Scientist: The target is the acyl-CoA thioester hydrolase YbgC from Pseudomonadota: MTLRVYYEDTDLAGIVYYANYLKFIERGRTEYVREIGLDQTKLKADQGIVFAVRRVEADYLAPAKFDDVLDVVTTLERASGARLVMRQVVERGGAVLFEALVTLVALSETGAPARLPAEIRQALS

The starting minibinder is: GSSPWGTVTLYAKLVTEDGEVKEYEIKVEVPSEKDLLKAHIKAVDKLKEAAKKIPFLKSIVYEIEVS

Modelled complex:
């Protein structure tokens, strides 16, 4: 997933607010799930299943600034039961600016853990 | 009943480049089971707002519990 940094993403000096990387990677996860064939709106409507973030571990390696073009790279590292782990990296021209390990849980309408959709398990191949 | 279904608690540890540690505990009440995802999202949004102006962040770790 590719995005450009706008002033709305930055402080007065044009440096991306550190919290906004979490927004960038959230978009990356949404696009990853779409690319493997999962329609989250349909999943919720038909099965009552949604994904919630359980844990994030992230490192800020170098700053992004206004007008930078960033690539959000998402890789599925583990999926078992109701939990999946994604590795997410934000790059500028191949240089890594930010990396995160994100643990998600599939939840039912009752808030209990739900079995991961087959598309996710199959994506690990 | 009339009681909240539960609580989402977000625990966060932020480390700055100069080694300062900032810790947050953010609680969001969950009025009913169908509000659980909204409460997760709200907890993360509160963290993002609290962290928005922290300069020179080295790392962030957060974890969410439902009780």
């Amino acid at each position: 997933m590719t995005l450009r940094v706008y002033y709305e993403d930055t402080d007065l000096a044009g440096i991306v607010y550190y919290a906004n990387y979490l927004k960038f990677i959230e978009r990356g996860r949404t696009e990853y799930v779409r690319e493997i064939g999962l329609d989250q709106t349909k999943l919720k409507a038909d099965q009552g299943i949604v994904f919630a973030v359980r844990r994030v571990e992230a490192d800020y390696l170098a700053p992004a600034k206004f007008d930078d073009v960033l690539d959000v790279v998402t890789t599925l590292e583990r999926a078992s039961g109701a939990r999946l782990v994604m590795r997410q990296v934000v790059e500028r021209g191949g240089a890594v600016l930010f990396e995160a390990l994100v643990t998600l849980v599939a939840l039912s309408e009752t808030g209990a853990p739900a079995r991961l959709p087959a598309e996710i398990r199959q994506a690990l191949s | 009943g009339s009681s909240p279904w539960g609580t989402v608690t977000l625990y966060a540890k932020l480390v700055t480049e100069d080694g300062e540690v900032k810790e947050y505990e953010i609680k969001v009440e969950v009025p009913s089971e169908k509000d659980l995802l909204k409460a997760h999202i709200k907890a993360v949004d509160k963290l993002k707002e609290a962290a928005k102006k922290i300069p020179f962040l080295k790392s962030i770790v957060y974890e969410i519990e439902v009780s």

Colleague: Every structure and binding outcome here is computed, not measured.

Scientist: The first variant changes binder P to L at position 55, grazing target Y18, and Y to R at position 62, which packs against target V53 and V56 and hydrogen-bonds to V56's backbone. Is association less stable?

Colleague: Yes, far less in the prediction, with no reliable pose. Arginine's charge probably suits those valines poorly, though either edit could be responsible.

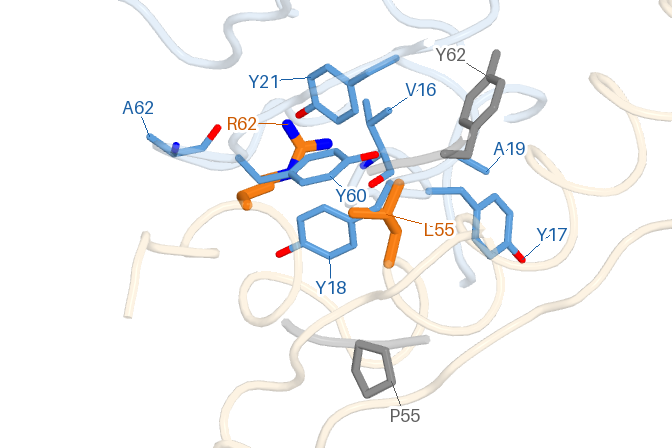
Y to R at position 62 and P to L at position 55, overlaid on the earlier pose near target Y18 and Y60, with old side chains gray, new ones orange and target residues blue. In every panel, a dashed line is a polar contact in that particular model; the text follows the consensus of the predictions, so the two can differ.

Scientist: Next come K to L at position 48, a helix residue against target A19, L22 and K23, and I to P at position 64, hydrogen-bonded to target R54. Does binding improve or worsen?

Colleague: Predicted binding worsens greatly, and placement becomes uncertain. Proline lacks a backbone NH, so it may disrupt pairing between the binder's third strand and the target's strand.

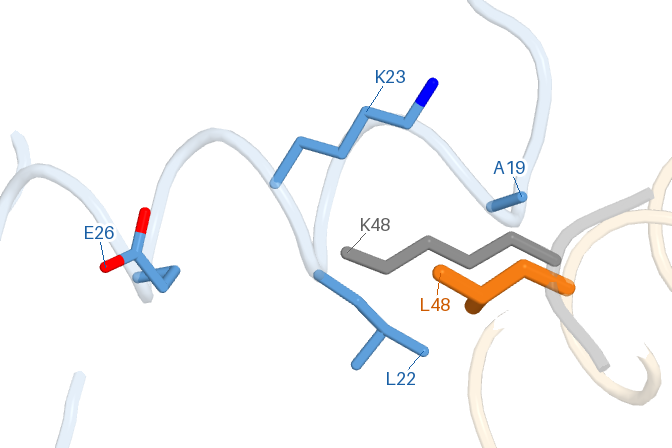
K to L at position 48, near target A19, L22 and K23.

Scientist: Take E to S at position 33, a loop residue against target T110, with A to K at position 51, brushing target A19. Is that a better binder?

Colleague: No, it is predicted to be much poorer, without a dependable pose. Serine may lose packing, or lysine may crowd the helix contact.

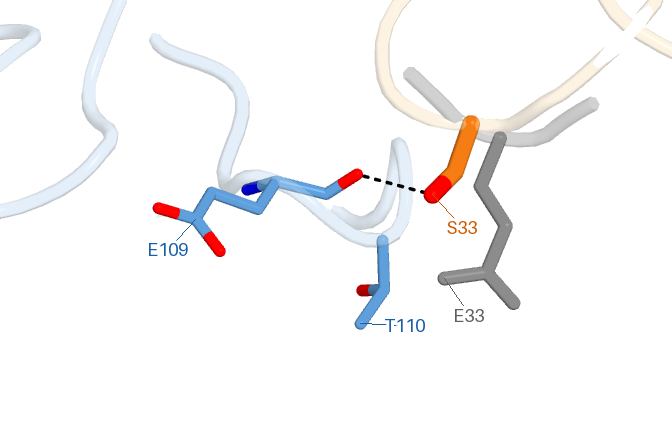
E to S at position 33, near target E109 and T110.

Scientist: What about E to K at position 33, with I to P at position 60, which pairs with target A58's backbone and rests on target Y60? Is recognition compromised?

Colleague: Yes, severely in the model, which finds no convincing arrangement. Proline could break the strand pairing, but the charge reversal may also matter.

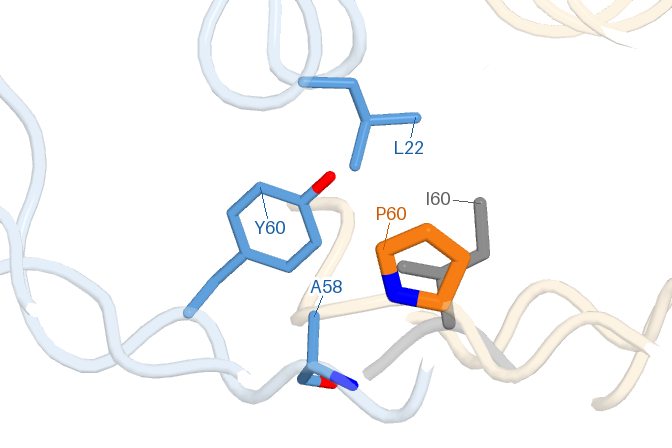
I to P at position 60, overlaid on the earlier pose near target A58 and Y60.

Scientist: Now K to P at position 58, backbone-bonded to target Y60, and E to A at position 65, which has no lasting target contact. Is the complex less stable?

Colleague: Yes, far less as computed, again without a trustworthy pose. Proline is the likelier cause, since it alters a paired backbone.

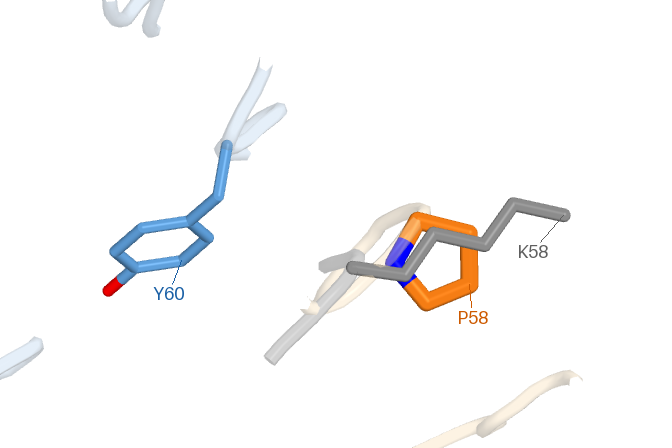
K to P at position 58, near target Y60.

Scientist: Consider L to S at position 57, a loop residue against target Y18 and Y60, plus Y to L at position 62, on the valines. Better or worse?

Colleague: Much worse in the prediction, with no settled placement. Both side chains shrink, probably leaving hydrophobic surface uncovered.

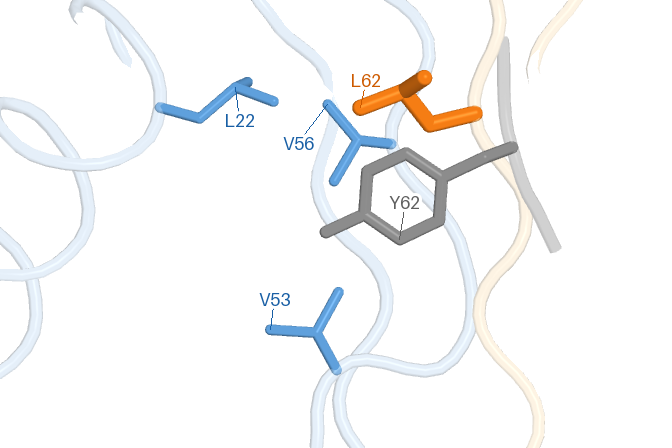
Y to L at position 62, near target L22, V53 and V56.

Scientist: Suppose L to S at position 57 comes with I to L at position 64, the partner of target R54. Does that beat the working design, still our starting sequence?

Colleague: No, it is predicted to bind far more poorly, in a shifted pose. Binder S57 pairs with target Y60's backbone, while binder L64 keeps its hydrogen bonds and packs against target V53 and R54. Binder E33 gains a salt bridge to target K44, but binder H40 leaves target A52, and binder K48 leaves target A19 and L22. The new bonds apparently cannot replace the lost packing.

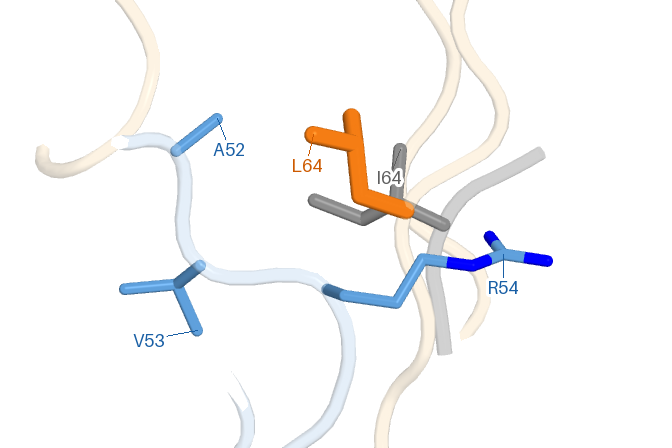
I to L at position 64, near target A52, V53 and R54.

Scientist: Does Y to F at position 62 alone, against target V53 and V56, compromise recognition?

Colleague: No, predicted recognition improves, and this becomes the working design. The contacts stay the same. Phenylalanine keeps the ring and drops the hydroxyl, which plausibly suits a nonpolar patch.

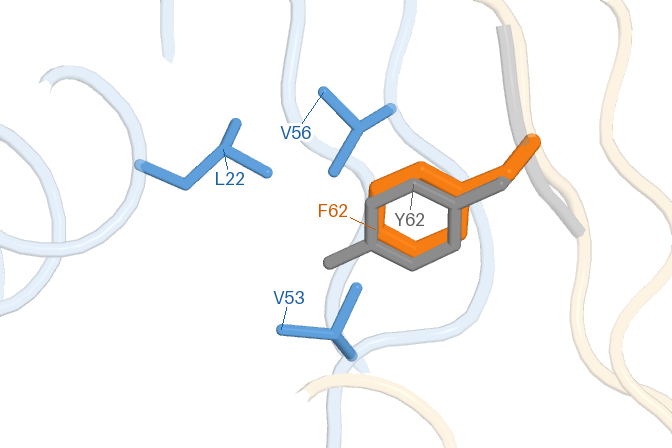
Y to F at position 62, near target L22, V53 and V56.

Scientist: In the helix, take L to V at position 36, against target L107 and G111, and V to I at position 44, which makes no persistent contact. Is association less stable?

Colleague: No, it is computed to be more stable, so both edits carry forward. Binder V36 keeps its partners, and binder I44 reaches target V53. Binder L57 gains a backbone hydrogen bond to target Y18, while binder K48 loses target K23. Isoleucine's extra carbon may fill a gap, but neither edit is isolated.

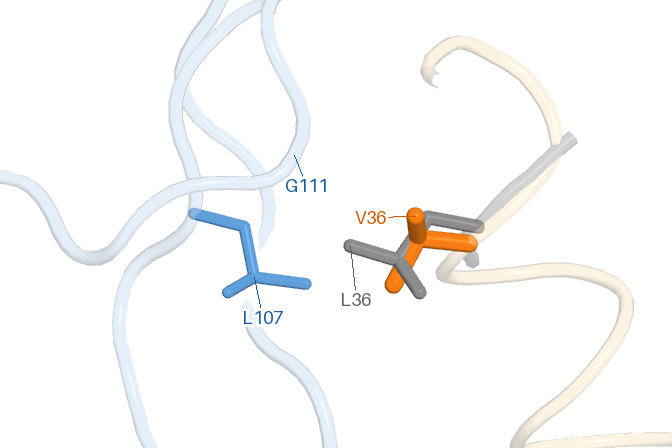
L to V at position 36, near target L107 and G111.

Scientist: Does W to Y at position 5, in the first strand and just skimming target T110, help or hurt?

Colleague: Neither; the prediction looks neutral, so W stays. Tyrosine hydrogen-bonds to T110's backbone, perhaps gaining little over bonding with water.

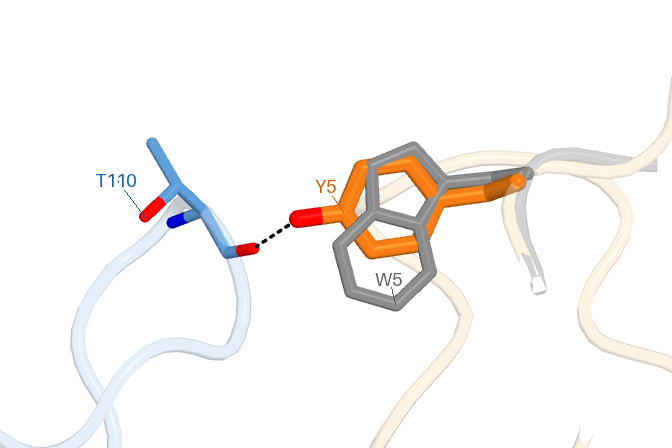
W to Y at position 5, near target T110.

Scientist: Does F to L at position 56, a loop residue lightly touching target Y18, make a better binder?

Colleague: No, they are predicted to be on par, and F stays. Leucine's backbone hydrogen-bonds to Y18, and the ring seems dispensable here.

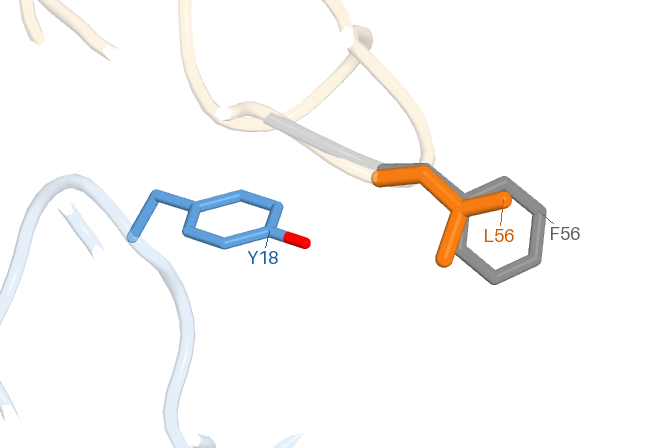
F to L at position 56, near target Y18.

Scientist: Does H to F at position 40, where the helix meets target A52, compromise recognition?

Colleague: Yes, badly in the model. Phenylalanine still rests on A52, so the contacts don't explain it. Histidine's smaller size or polar nitrogens may matter.

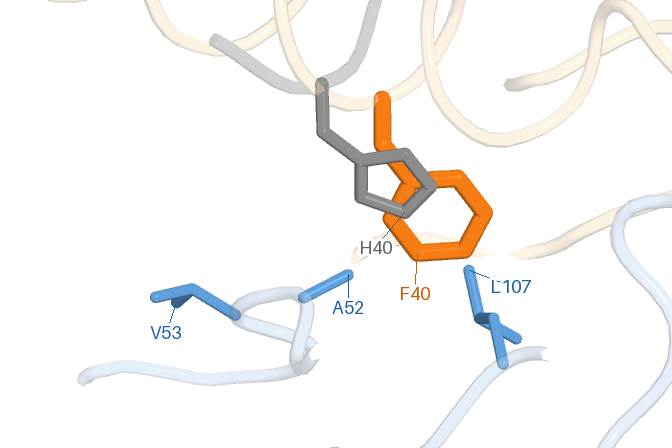
H to F at position 40, near target A52, V53 and L107.

Scientist: Does V to I at position 61, a strand residue against target E57, destabilize the complex?

Colleague: No, predicted stability is about the same, and V stays. The E57 contact persists, though binder K52 loses its packing on target Y17. Both side chains are beta-branched and probably suit the strand equally.

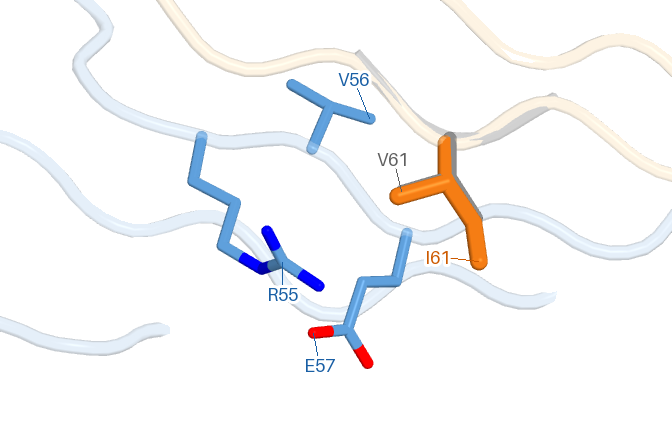
V to I at position 61, near target R55, V56 and E57.

Scientist: And F to Y at position 62, on target V53 and V56: better or worse?

Colleague: Predicted binding worsens. Tyrosine keeps those contacts and binder K48 regains target K23, but binder L57 loses its hydrogen bond to target Y18. The hydroxyl again seems unfavorable.

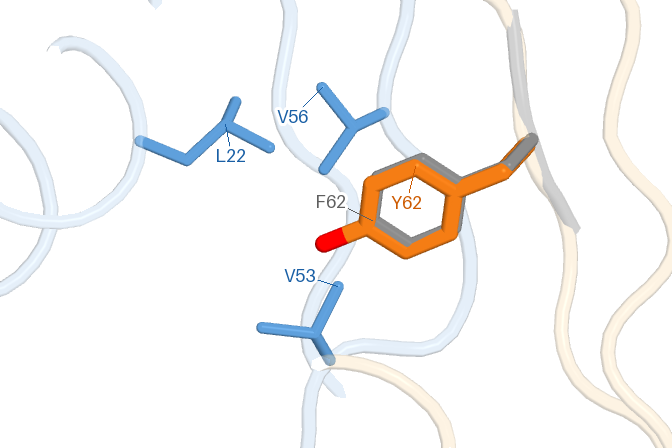
F to Y at position 62, near target L22, V53 and V56.

Scientist: Take L to E at position 37, against target V50 and A52, with L to R at position 57, on target Y18 and Y60. Is this a better binder?

Colleague: No, it is expected to be far poorer, with no credible pose. Both edits put charge into hydrophobic contacts, and either could be costly.

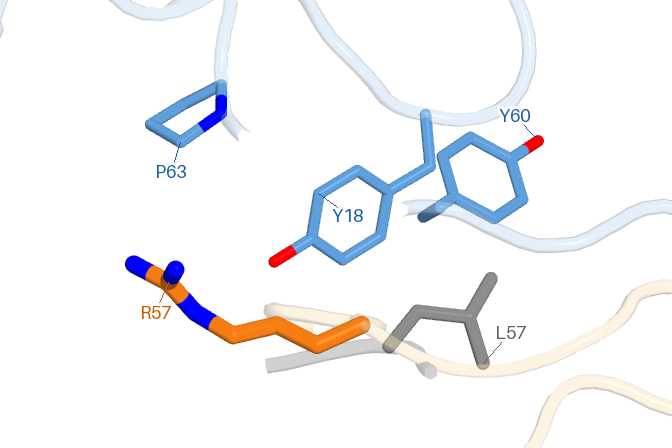
L to R at position 57, near target Y18, Y60 and P63.

Scientist: How about V to L at position 36, against target L107 and G111, with F to K at position 62, on the valines? Does recognition suffer?

Colleague: Yes, greatly in the prediction, and the binder has no clear placement. Earlier designs accommodate L36, so I suspect the charged lysine.

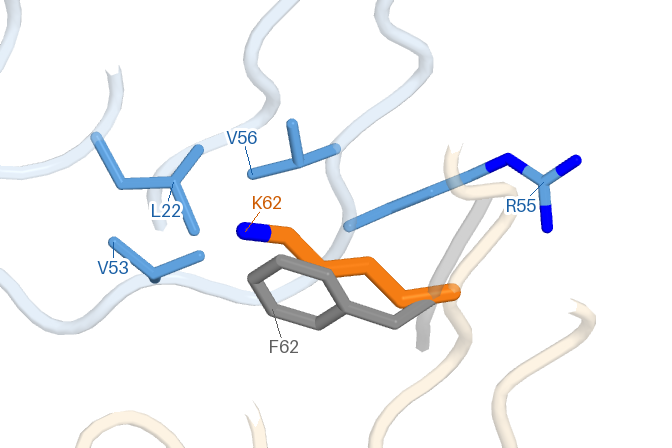
F to K at position 62, overlaid on the earlier pose near target V53 and V56.

Scientist: Does P to N at position 55, the loop residue grazing target Y18, make association less stable?

Colleague: No, modelled association becomes more stable, and the edit is kept. Asparagine only brushes target Y17 and Y18. However, the backbones of binder A51 and K52 now hydrogen-bond to Y18 and Y17 respectively, and binder I54 packs against Y18. Binder K48 loses target L22, binder K52 its packing on Y17, and binder L57 its bond to Y18. Removing proline may let the loop settle around these tyrosines.

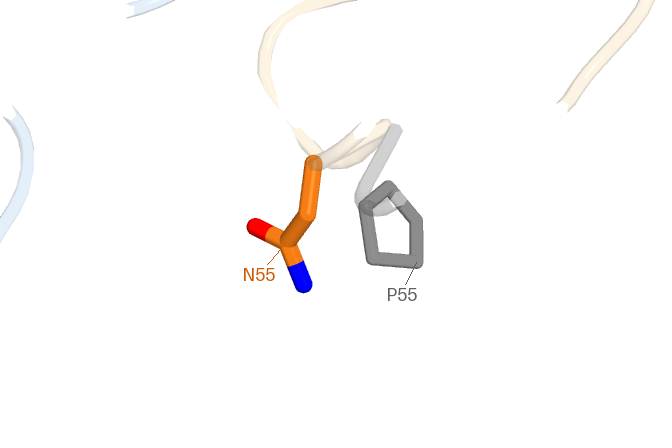
P to N at position 55, with no target residue close enough to be drawn.

Scientist: Which design is best overall?

Colleague: This one, with V36, I44, N55 and F62. It has a confident modelled interface and is predicted to bind far better than the start: GSSPWGTVTLYAKLVTEDGEVKEYEIKVEVPSEKDVLKAHIKAIDKLKEAAKKINFLKSIVFEIEVS

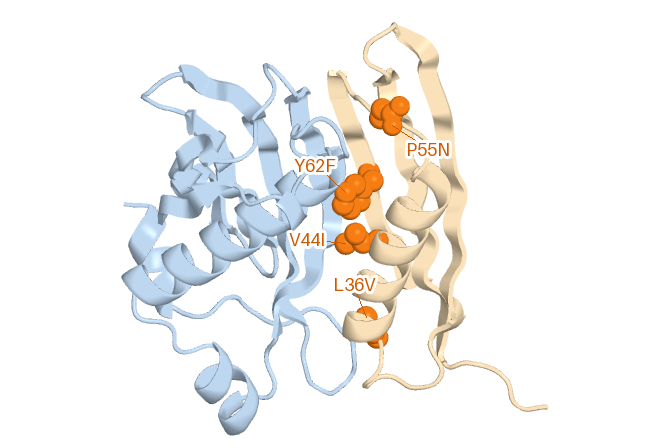
The final complex, with the target pale blue, the binder pale orange and side chains that differ from the start as orange spheres.

Scientist: What does this target want from a binder?

Colleague: The predictions favor a strand whose positions 58, 60, 62 and 64 pair with the backbones of target Y60, A58, V56 and R54, while binder E63 forms salt bridges with target R54 and R55. They prefer phenylalanine at binder position 62, over the valines.

In the helix, they favor aliphatic residues at 36, 37 and 44, covering target L107, V50, A52 and V53, and histidine over phenylalanine at 40. In the loop, they favor asparagine over proline at 55, and leucine at 57 against target Y18 and Y60. Binder positions 5, 56 and 61 tolerate the conservative edits tried.

They argue against proline in the paired strand, charge at binder positions 37, 57 and 62, and shrinking 57 to serine, although those warnings all come from combined edits.